The target is the ribosome maturation factor RimM from Peptoniphilaceae: MKKLSDFSIIGKIINTRGIKGELKVQPVNEDLARFYELESVFVGENLEEFEILKISDNNKFIFMSFRDYENINDVLHLKGENIYVHDTRRVELKENQFFVDDIIGSKVVNTENIVLGIIIDIIENPANDVYVLEDEKRVRSFIPAVKAFIKKVDTENKVIVIDPIEGMIN

The starting binder is a nanobody: QVQLQESGGGLVQPGGSLRLSCAASGSIFSIKIAGWYRQAPGKQREPVAISLPGGSAVYAEPVKGRFTISRDNAQNKVYLQMNSLKPEDTAVYYCWLLFPGEDKVSWGQGTQVTVSS

Structure prediction before any mutation:
Amino acid sequence: MKKLSDFSIIGKIINTRGIKGELKVQPVNEDLARFYELESVFVGENLEEFEILKISDNNKFIFMSFRDYENINDVLHLKGENIYVHDTRRVELKENQFFVDDIIGSKVVNTENIVLGIIIDIIENPANDVYVLEDEKRVRSFIPAVKAFIKKVDTENKVIVIDPIEGMIN
Amino acid sequence: QVQLQESGGGLVQPGGSLRLSCAASGSIFSIKIAGWYRQAPGKQREPVAISLPGGSAVYAEPVKGRFTISRDNAQNKVYLQMNSLKPEDTAVYYCWLLFPGEDKVSWGQGTQVTVSS
């Protein structure tokens, strides 16, 4: 059974938009980027889980729809409810602080353990940090610090495993 | 299966402007992260710009202040506004997109930009 105390509010459903189940969401803060990292959210104090189908924003509000809830009649009951995510911030904050200290100078390998280069800089960004990778030919690549690209960070050995776009890093 | 179509390339004089577009079809999700890379003849592909969720962007040093990446998540389109173009900007420009829940990106076939008098 899910406990409400294990979840954090990230926004509130304030209205519907159109007839195809799209919801207008007031986020709790200006960090709209966190919504795009989510595959699902929990809605209401019963913590019913919904898989995100579409998401967009106008720099102030989030607009999202849910898989299998594609008619306004399927979502009207959600109006006024809070949107929650599982609260993992305590662990991630601690690990993120360590990762910042250990990231610059880390060796970068792909999932086949082929060396791709060294992290020479971190571009801090409200949405996601971006790692700057420099290869042996001094060609630089930008790697968003997201799970699609960053597969493992080994702070003891200063090794980062990435799964890059083919052709992105030569 | 996602399909990307770049457009807006062409021949332009130094100091001119071009706007590249990248349109995605075949995904039911909105774009999470998007970017542009370029490759000049005989050179390796290099980053140009990345559009992050929430409207933030990152630019390679050679293009800062001249190029602007933007996107329309409702239409799954990404744009690159290129101003004050220089001959060294001559390259094939490729877009790439990452959608929610996917662990690899989609990328296009490229569009040629040539800056010459």

In the starting model, the binder covers a largely hydrophobic patch that includes target F142, P144, F149, I165 and M168. Numbering is sequential along each chain, with no antibody scheme. Every complex here is modelled, and every binding outcome is a prediction from those models. Each mutant is compared with the template, the best design so far.

## I31->V

Does I31->V strengthen binding? No, predicted binding stays about the same. Neither side chain keeps a steady target contact from this CDR1 position, so losing a methylene group seems to cost little. The template stands.

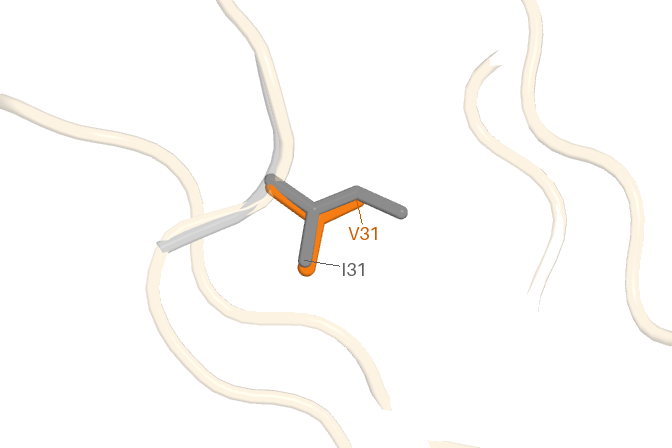
Binder I31->V, with no target residue near enough to draw; close-ups show the old side chain gray, the new one orange and target residues blue. These views use one predicted model apiece and draw its polar contacts as dashes; the description keeps to bonds found in a majority of the models.

## F29->M

Should the F29->M mutant bind worse than the template? No, it is predicted to bind about as well. In CDR1, F29 has no lasting contact, while the flexible methionine reaches target V28. That hydrophobic touch apparently adds little, and we keep phenylalanine.

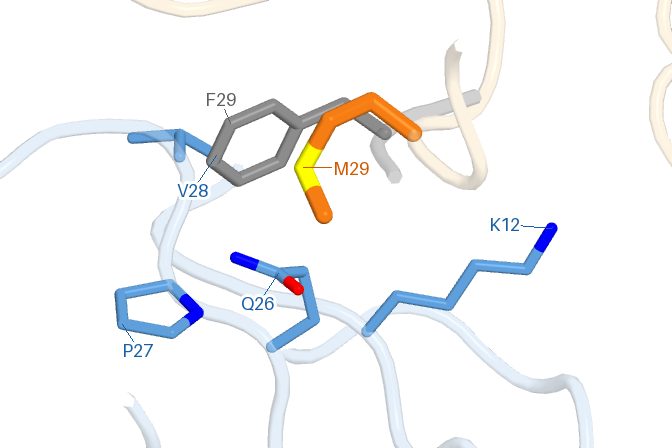
Binder F29->M near target K12, Q26, P27 and V28.

## K104->R

Would you expect K104->R to improve, impair or maintain binding? The prediction is that it improves. The CDR3 lysine has no steady partner, but arginine forms a salt bridge with target D163, hydrogen-bonds to its backbone and lies against I165. Arginine's broad guanidinium group can serve several acceptors at once, which probably outweighs binder V105 losing contact with target F149 and I165. This mutant becomes the template.

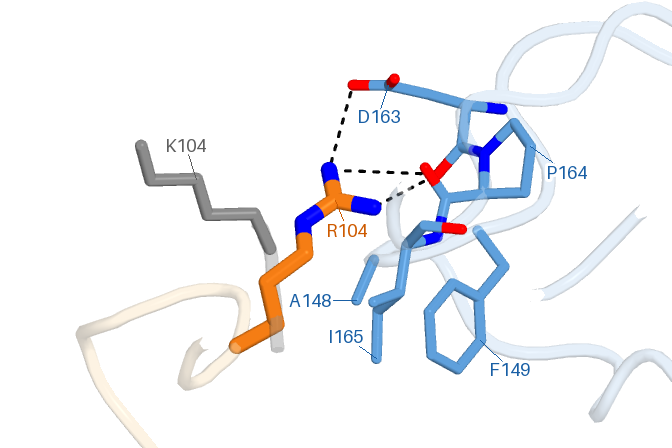
Binder K104->R among target A148, F149, D163, P164 and I165.

## Y59->S

If we make Y59->S, do we lose affinity? Yes, predicted affinity falls. Y59, in CDR2, only grazes target F142, yet the serine mutant has no reliable placement on the target. So faint a contact hardly explains this; perhaps the ring supports the binder's own fold. Tyrosine stays.

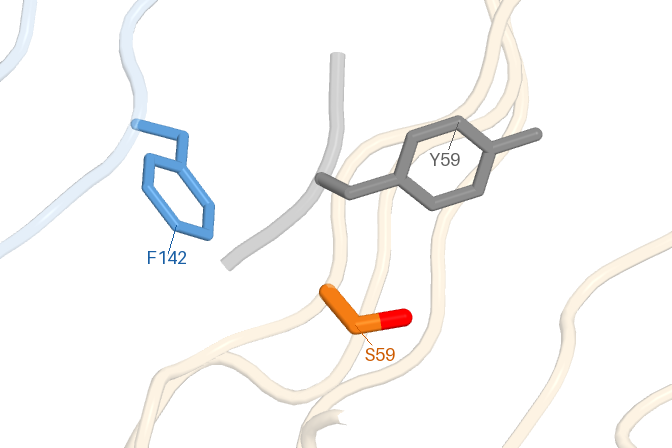
Binder Y59->S beside target F142.

## L52->S

Is complex formation favoured or disfavoured by L52->S? Disfavoured, the model predicts. This CDR2 leucine rests on target N125 and V130, and with serine the docking becomes uncertain. A small polar side chain probably cannot cover that surface, so we retain leucine.

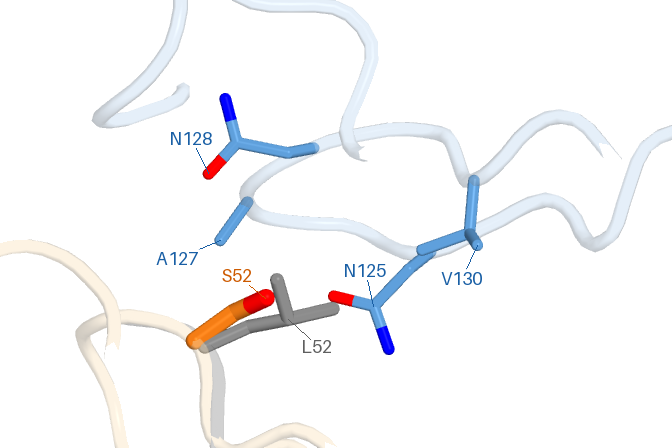
Binder L52->S with target N125, A127, N128 and V130.

## V58->Q

Does V58->Q strengthen binding? No, predicted binding gets much weaker. V58, in CDR2, nestles among target I123, V130 and F142, all hydrophobic. Glutamine yields no dependable pose, plausibly because its longer side chain brings an amide among groups that cannot hydrogen-bond to it. The template is unchanged.

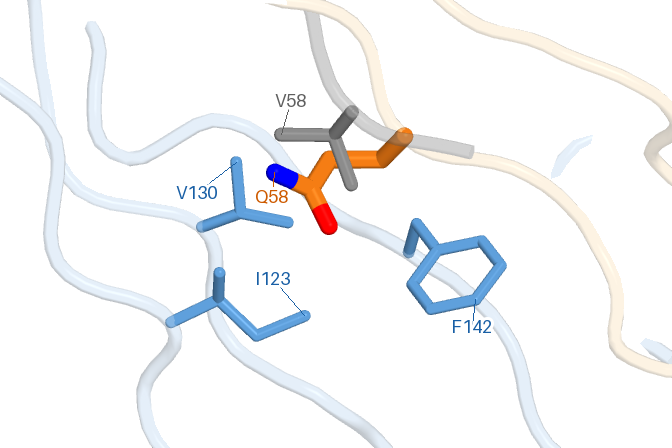
Binder V58->Q facing target I123, V130 and F142.

## L52->F

Should we expect L52->F to bind worse than the template? No, it should bind better, by prediction. Phenylalanine keeps leucine's contacts with target N125 and V130 and adds A127, N128 and P144. Nearby, binder I50 gains target V130, although binder P53 lets go of A127. The broad ring seems to fill space that leucine leaves open and serine would leave emptier still. We carry F52 forward.

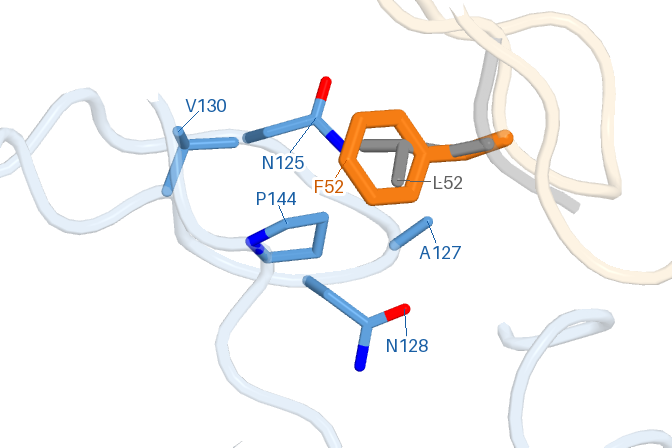
Binder L52->F with target N125, A127, N128, V130 and P144.

## S56->V

Will S56->V improve, impair or maintain binding? It is predicted to impair it severely. This CDR2 serine hydrogen-bonds to target N125, and the valine mutant cannot be placed with confidence. Valine lacks the hydroxyl and adds a branch, either of which could matter. Serine remains.

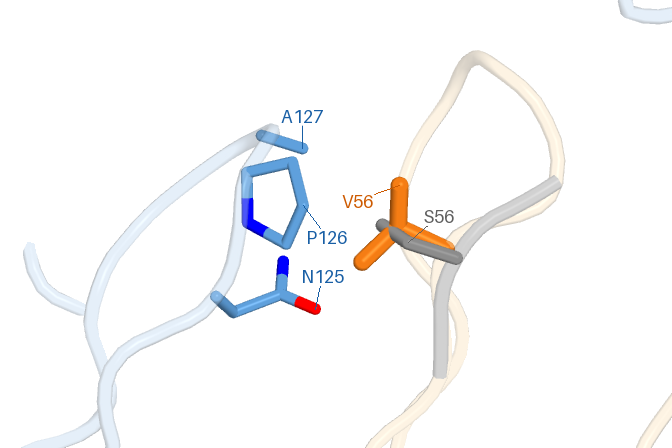
Binder S56->V next to target N125, P126 and A127.

## I31->T

Do we lose affinity with I31->T? Yes, computed affinity falls sharply. Isoleucine only brushes target Y36 in this template. Threonine meets target Q26, but the binder shifts, and its I33, Q44 and I50 lose target V146, V139 and V130, respectively. Since the similarly shaped valine is tolerated on an earlier template, polarity may be what unsettles the loop. We keep I31.

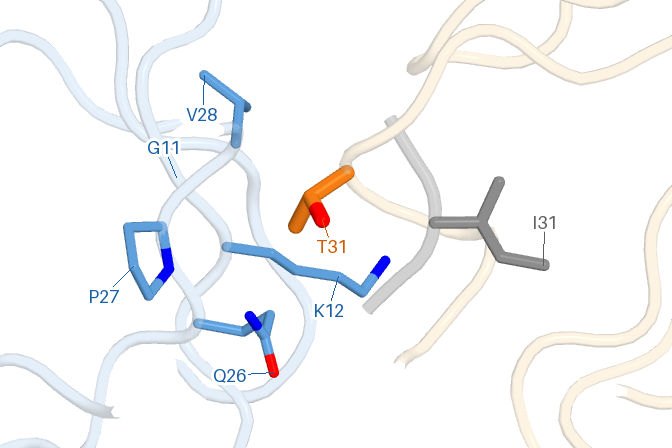
Binder I31->T near target G11, K12, Q26, P27 and V28.

## K32->R

Does K32->R favour or disfavour complex formation? It favours it, according to the prediction. The CDR1 lysine lies against target Y36 and forms a salt bridge with E37, whereas arginine here only skims V146. Binder R104 also comes close to the like charge of target K151. These contacts do not explain the gain, but R32 joins the template.

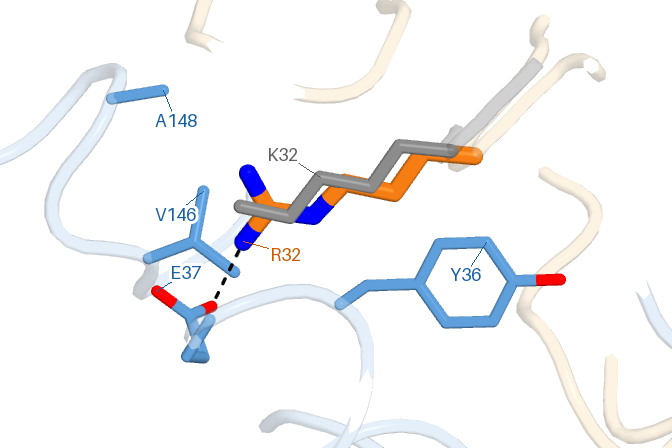
Binder K32->R with target Y36, E37, V146 and A148.

## L97->R

Does L97->R strengthen binding? No, predicted binding is about level. The CDR3 leucine scarcely reaches target I165, and arginine finds no steady partner. Elsewhere, binder S30 and G54 gain hydrogen bonds to target I55 and D57, while binder F52 loses target P144 and R104 loses A148 and F149. The changes may simply cancel, and the template stands.

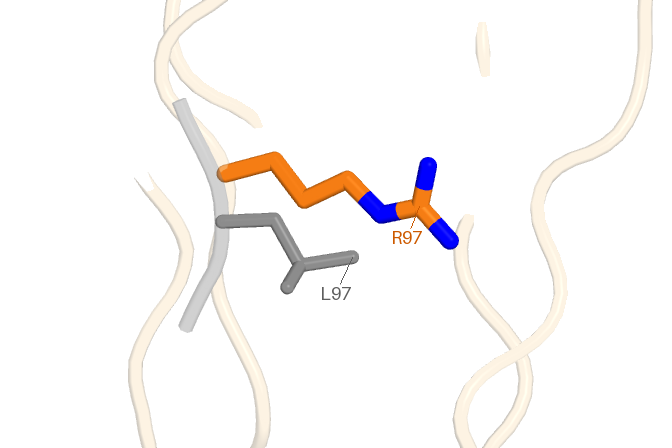
Binder L97->R, with no target residue near enough to draw.

## S56->R

Should the S56->R mutant bind worse than the template? Yes, far worse in the prediction. Serine's hydrogen bond to target N125 again gives way to an uncertain pose. Arginine can donate hydrogen bonds but is much longer, so this result and valine's together suggest a need for a small polar side chain. S56 stays.

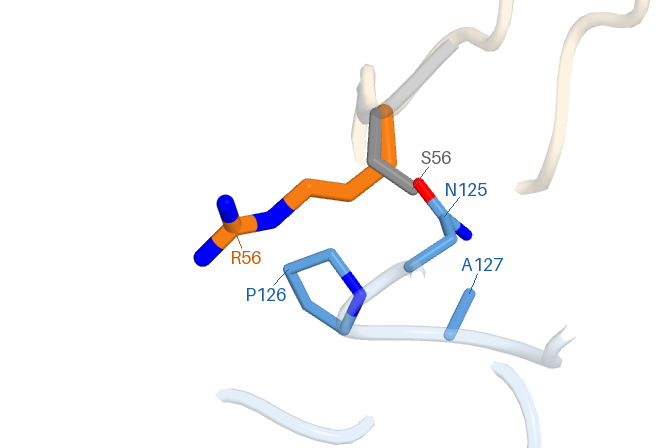
Binder S56->R next to target N125, P126 and A127.

## F52->L

What is your estimate for F52->L: improved, impaired or maintained binding? Greatly impaired, the model predicts. Leucine holds target N125 and V130 but gives up A127, N128 and P144, and binder V58 loses target N125 and V130. Binder P53 regains target A127, apparently too little to compensate. The reversal supports the value of the ring, which we retain.

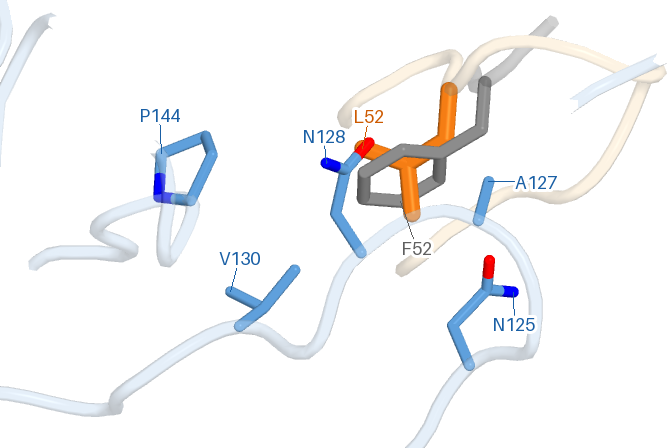
Binder F52->L with target N125, A127, N128, V130 and P144.

## R104->S

If we make R104->S, does affinity drop? Yes, it is predicted to fall. In this template, arginine hydrogen-bonds to the backbone of target A148, D163 and P164, pairs with the charge of D163, and leans on F149 and I165. Serine keeps only I165. Escaping the positive charge of target K151 seems not to repay those losses, so R104 remains.

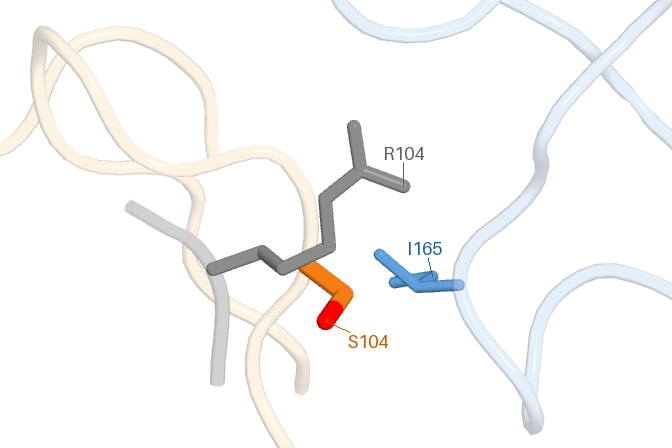
Binder R104->S beside target I165.

## I31->R

Is complex formation favoured or disfavoured by I31->R? Strongly disfavoured, by prediction. Isoleucine has no steady contact here, while arginine touches target Y36, L38, I52 and I55 and hydrogen-bonds to the backbone of target L38, E39 and I52. But the pose moves: binder W96 loses target M168, and binder R104 loses A148 and F149. As with threonine, a polar residue here seems to win local contacts at the expense of the wider interface. Isoleucine stays.

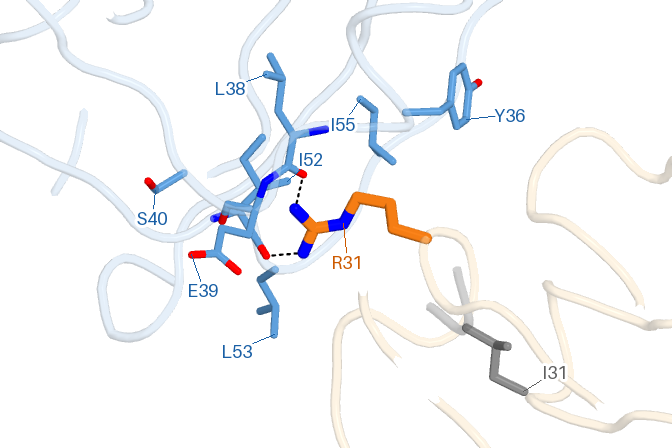
Binder I31->R among target Y36, L38, E39, I52 and I55.

## F29->P

Does F29->P strengthen binding? Yes, predicted binding is stronger. Neither residue holds a steady target contact, but binder P53 now meets target L32, and the backbone of binder G54 hydrogen-bonds to target D57 and N59. Binder R104 also moves clear of target K151. Proline restricts the backbone as methionine cannot, so it may help indirectly by shaping CDR1. This mutant is our new template.

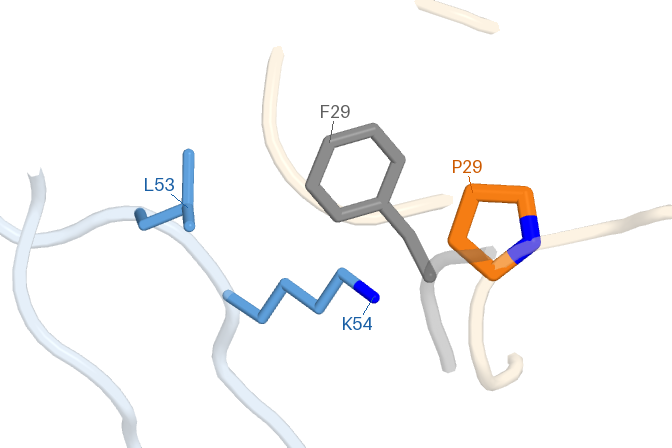
Binder F29->P near target L53 and K54.

## R32->F

Would R32->F bind worse than the template? Yes, it is predicted to bind far worse. In this template, arginine lies against target Y36 and forms a salt bridge with E37; phenylalanine keeps neither contact. The binder shifts, its S30 leaving target S56 and its P53 leaving target L32 and A33, despite new framework contacts with target S141 and N170. Lysine and arginine can both pair with E37, so losing the positive charge is a plausible cause. We keep R32.

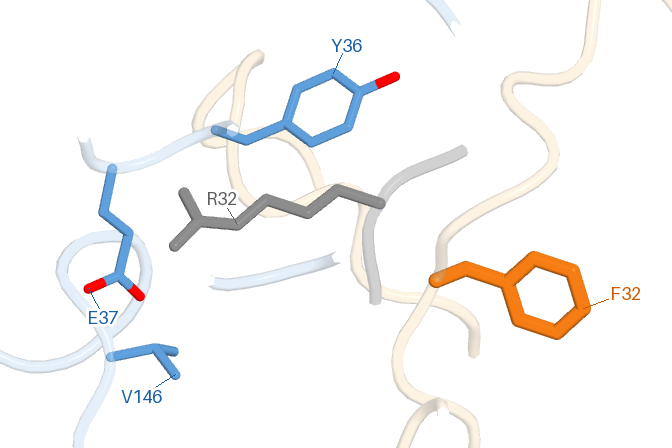
Binder R32->F with target Y36, E37 and V146.

## The final design and its site

The best design carries F29->P + K32->R + L52->F + K104->R. It is predicted to bind far better than the start, with a confidently modelled interface, and reads: QVQLQESGGGLVQPGGSLRLSCAASGSIPSIRIAGWYRQAPGKQREPVAISFPGGSAVYAEPVKGRFTISRDNAQNKVYLQMNSLKPEDTAVYYCWLLFPGEDRVSWGQGTQVTVSS

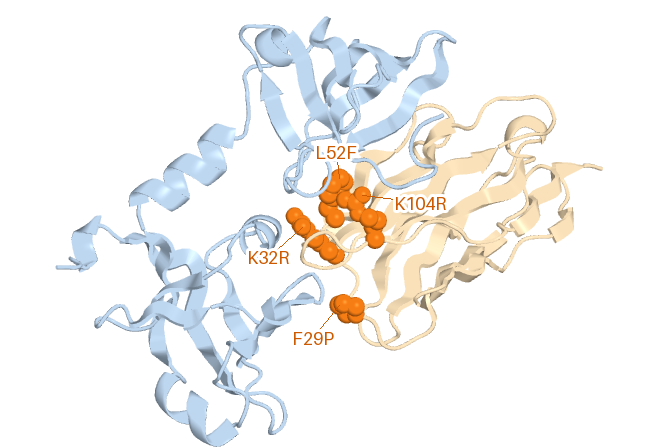
The final complex, with the target pale blue, the binder pale orange and the side chains that differ from the start as orange spheres.

What does this target want from a binder? The predictions favour a hydrophobic centre with well-placed polar groups around it. In CDR2, they favour an aromatic ring at 52, spanning target N125 to P144 across V130, a compact hydrophobic residue at 58 against target I123, V130 and F142, and a small hydrogen-bonding serine at 56 for target N125. Binder I50, W96 and L98 extend the nonpolar cover over target P144, F149 and M168, though no mutant tests them.

At the edges, the models favour arginine at binder 104, for target D163 and the nearby backbone, and at binder 32, for target Y36 and E37. Positions with little direct contact also appear to matter: proline is preferred at 29, isoleucine or valine at 31, and tyrosine over serine at 59.

The predictions argue against shrinking binder 52 or 104, enlarging 56, putting polar groups at 31 or 58, and removing the charge at 32. They also warn against judging a replacement by its own contacts alone, since new ones can come with a shifted pose that gives up more elsewhere.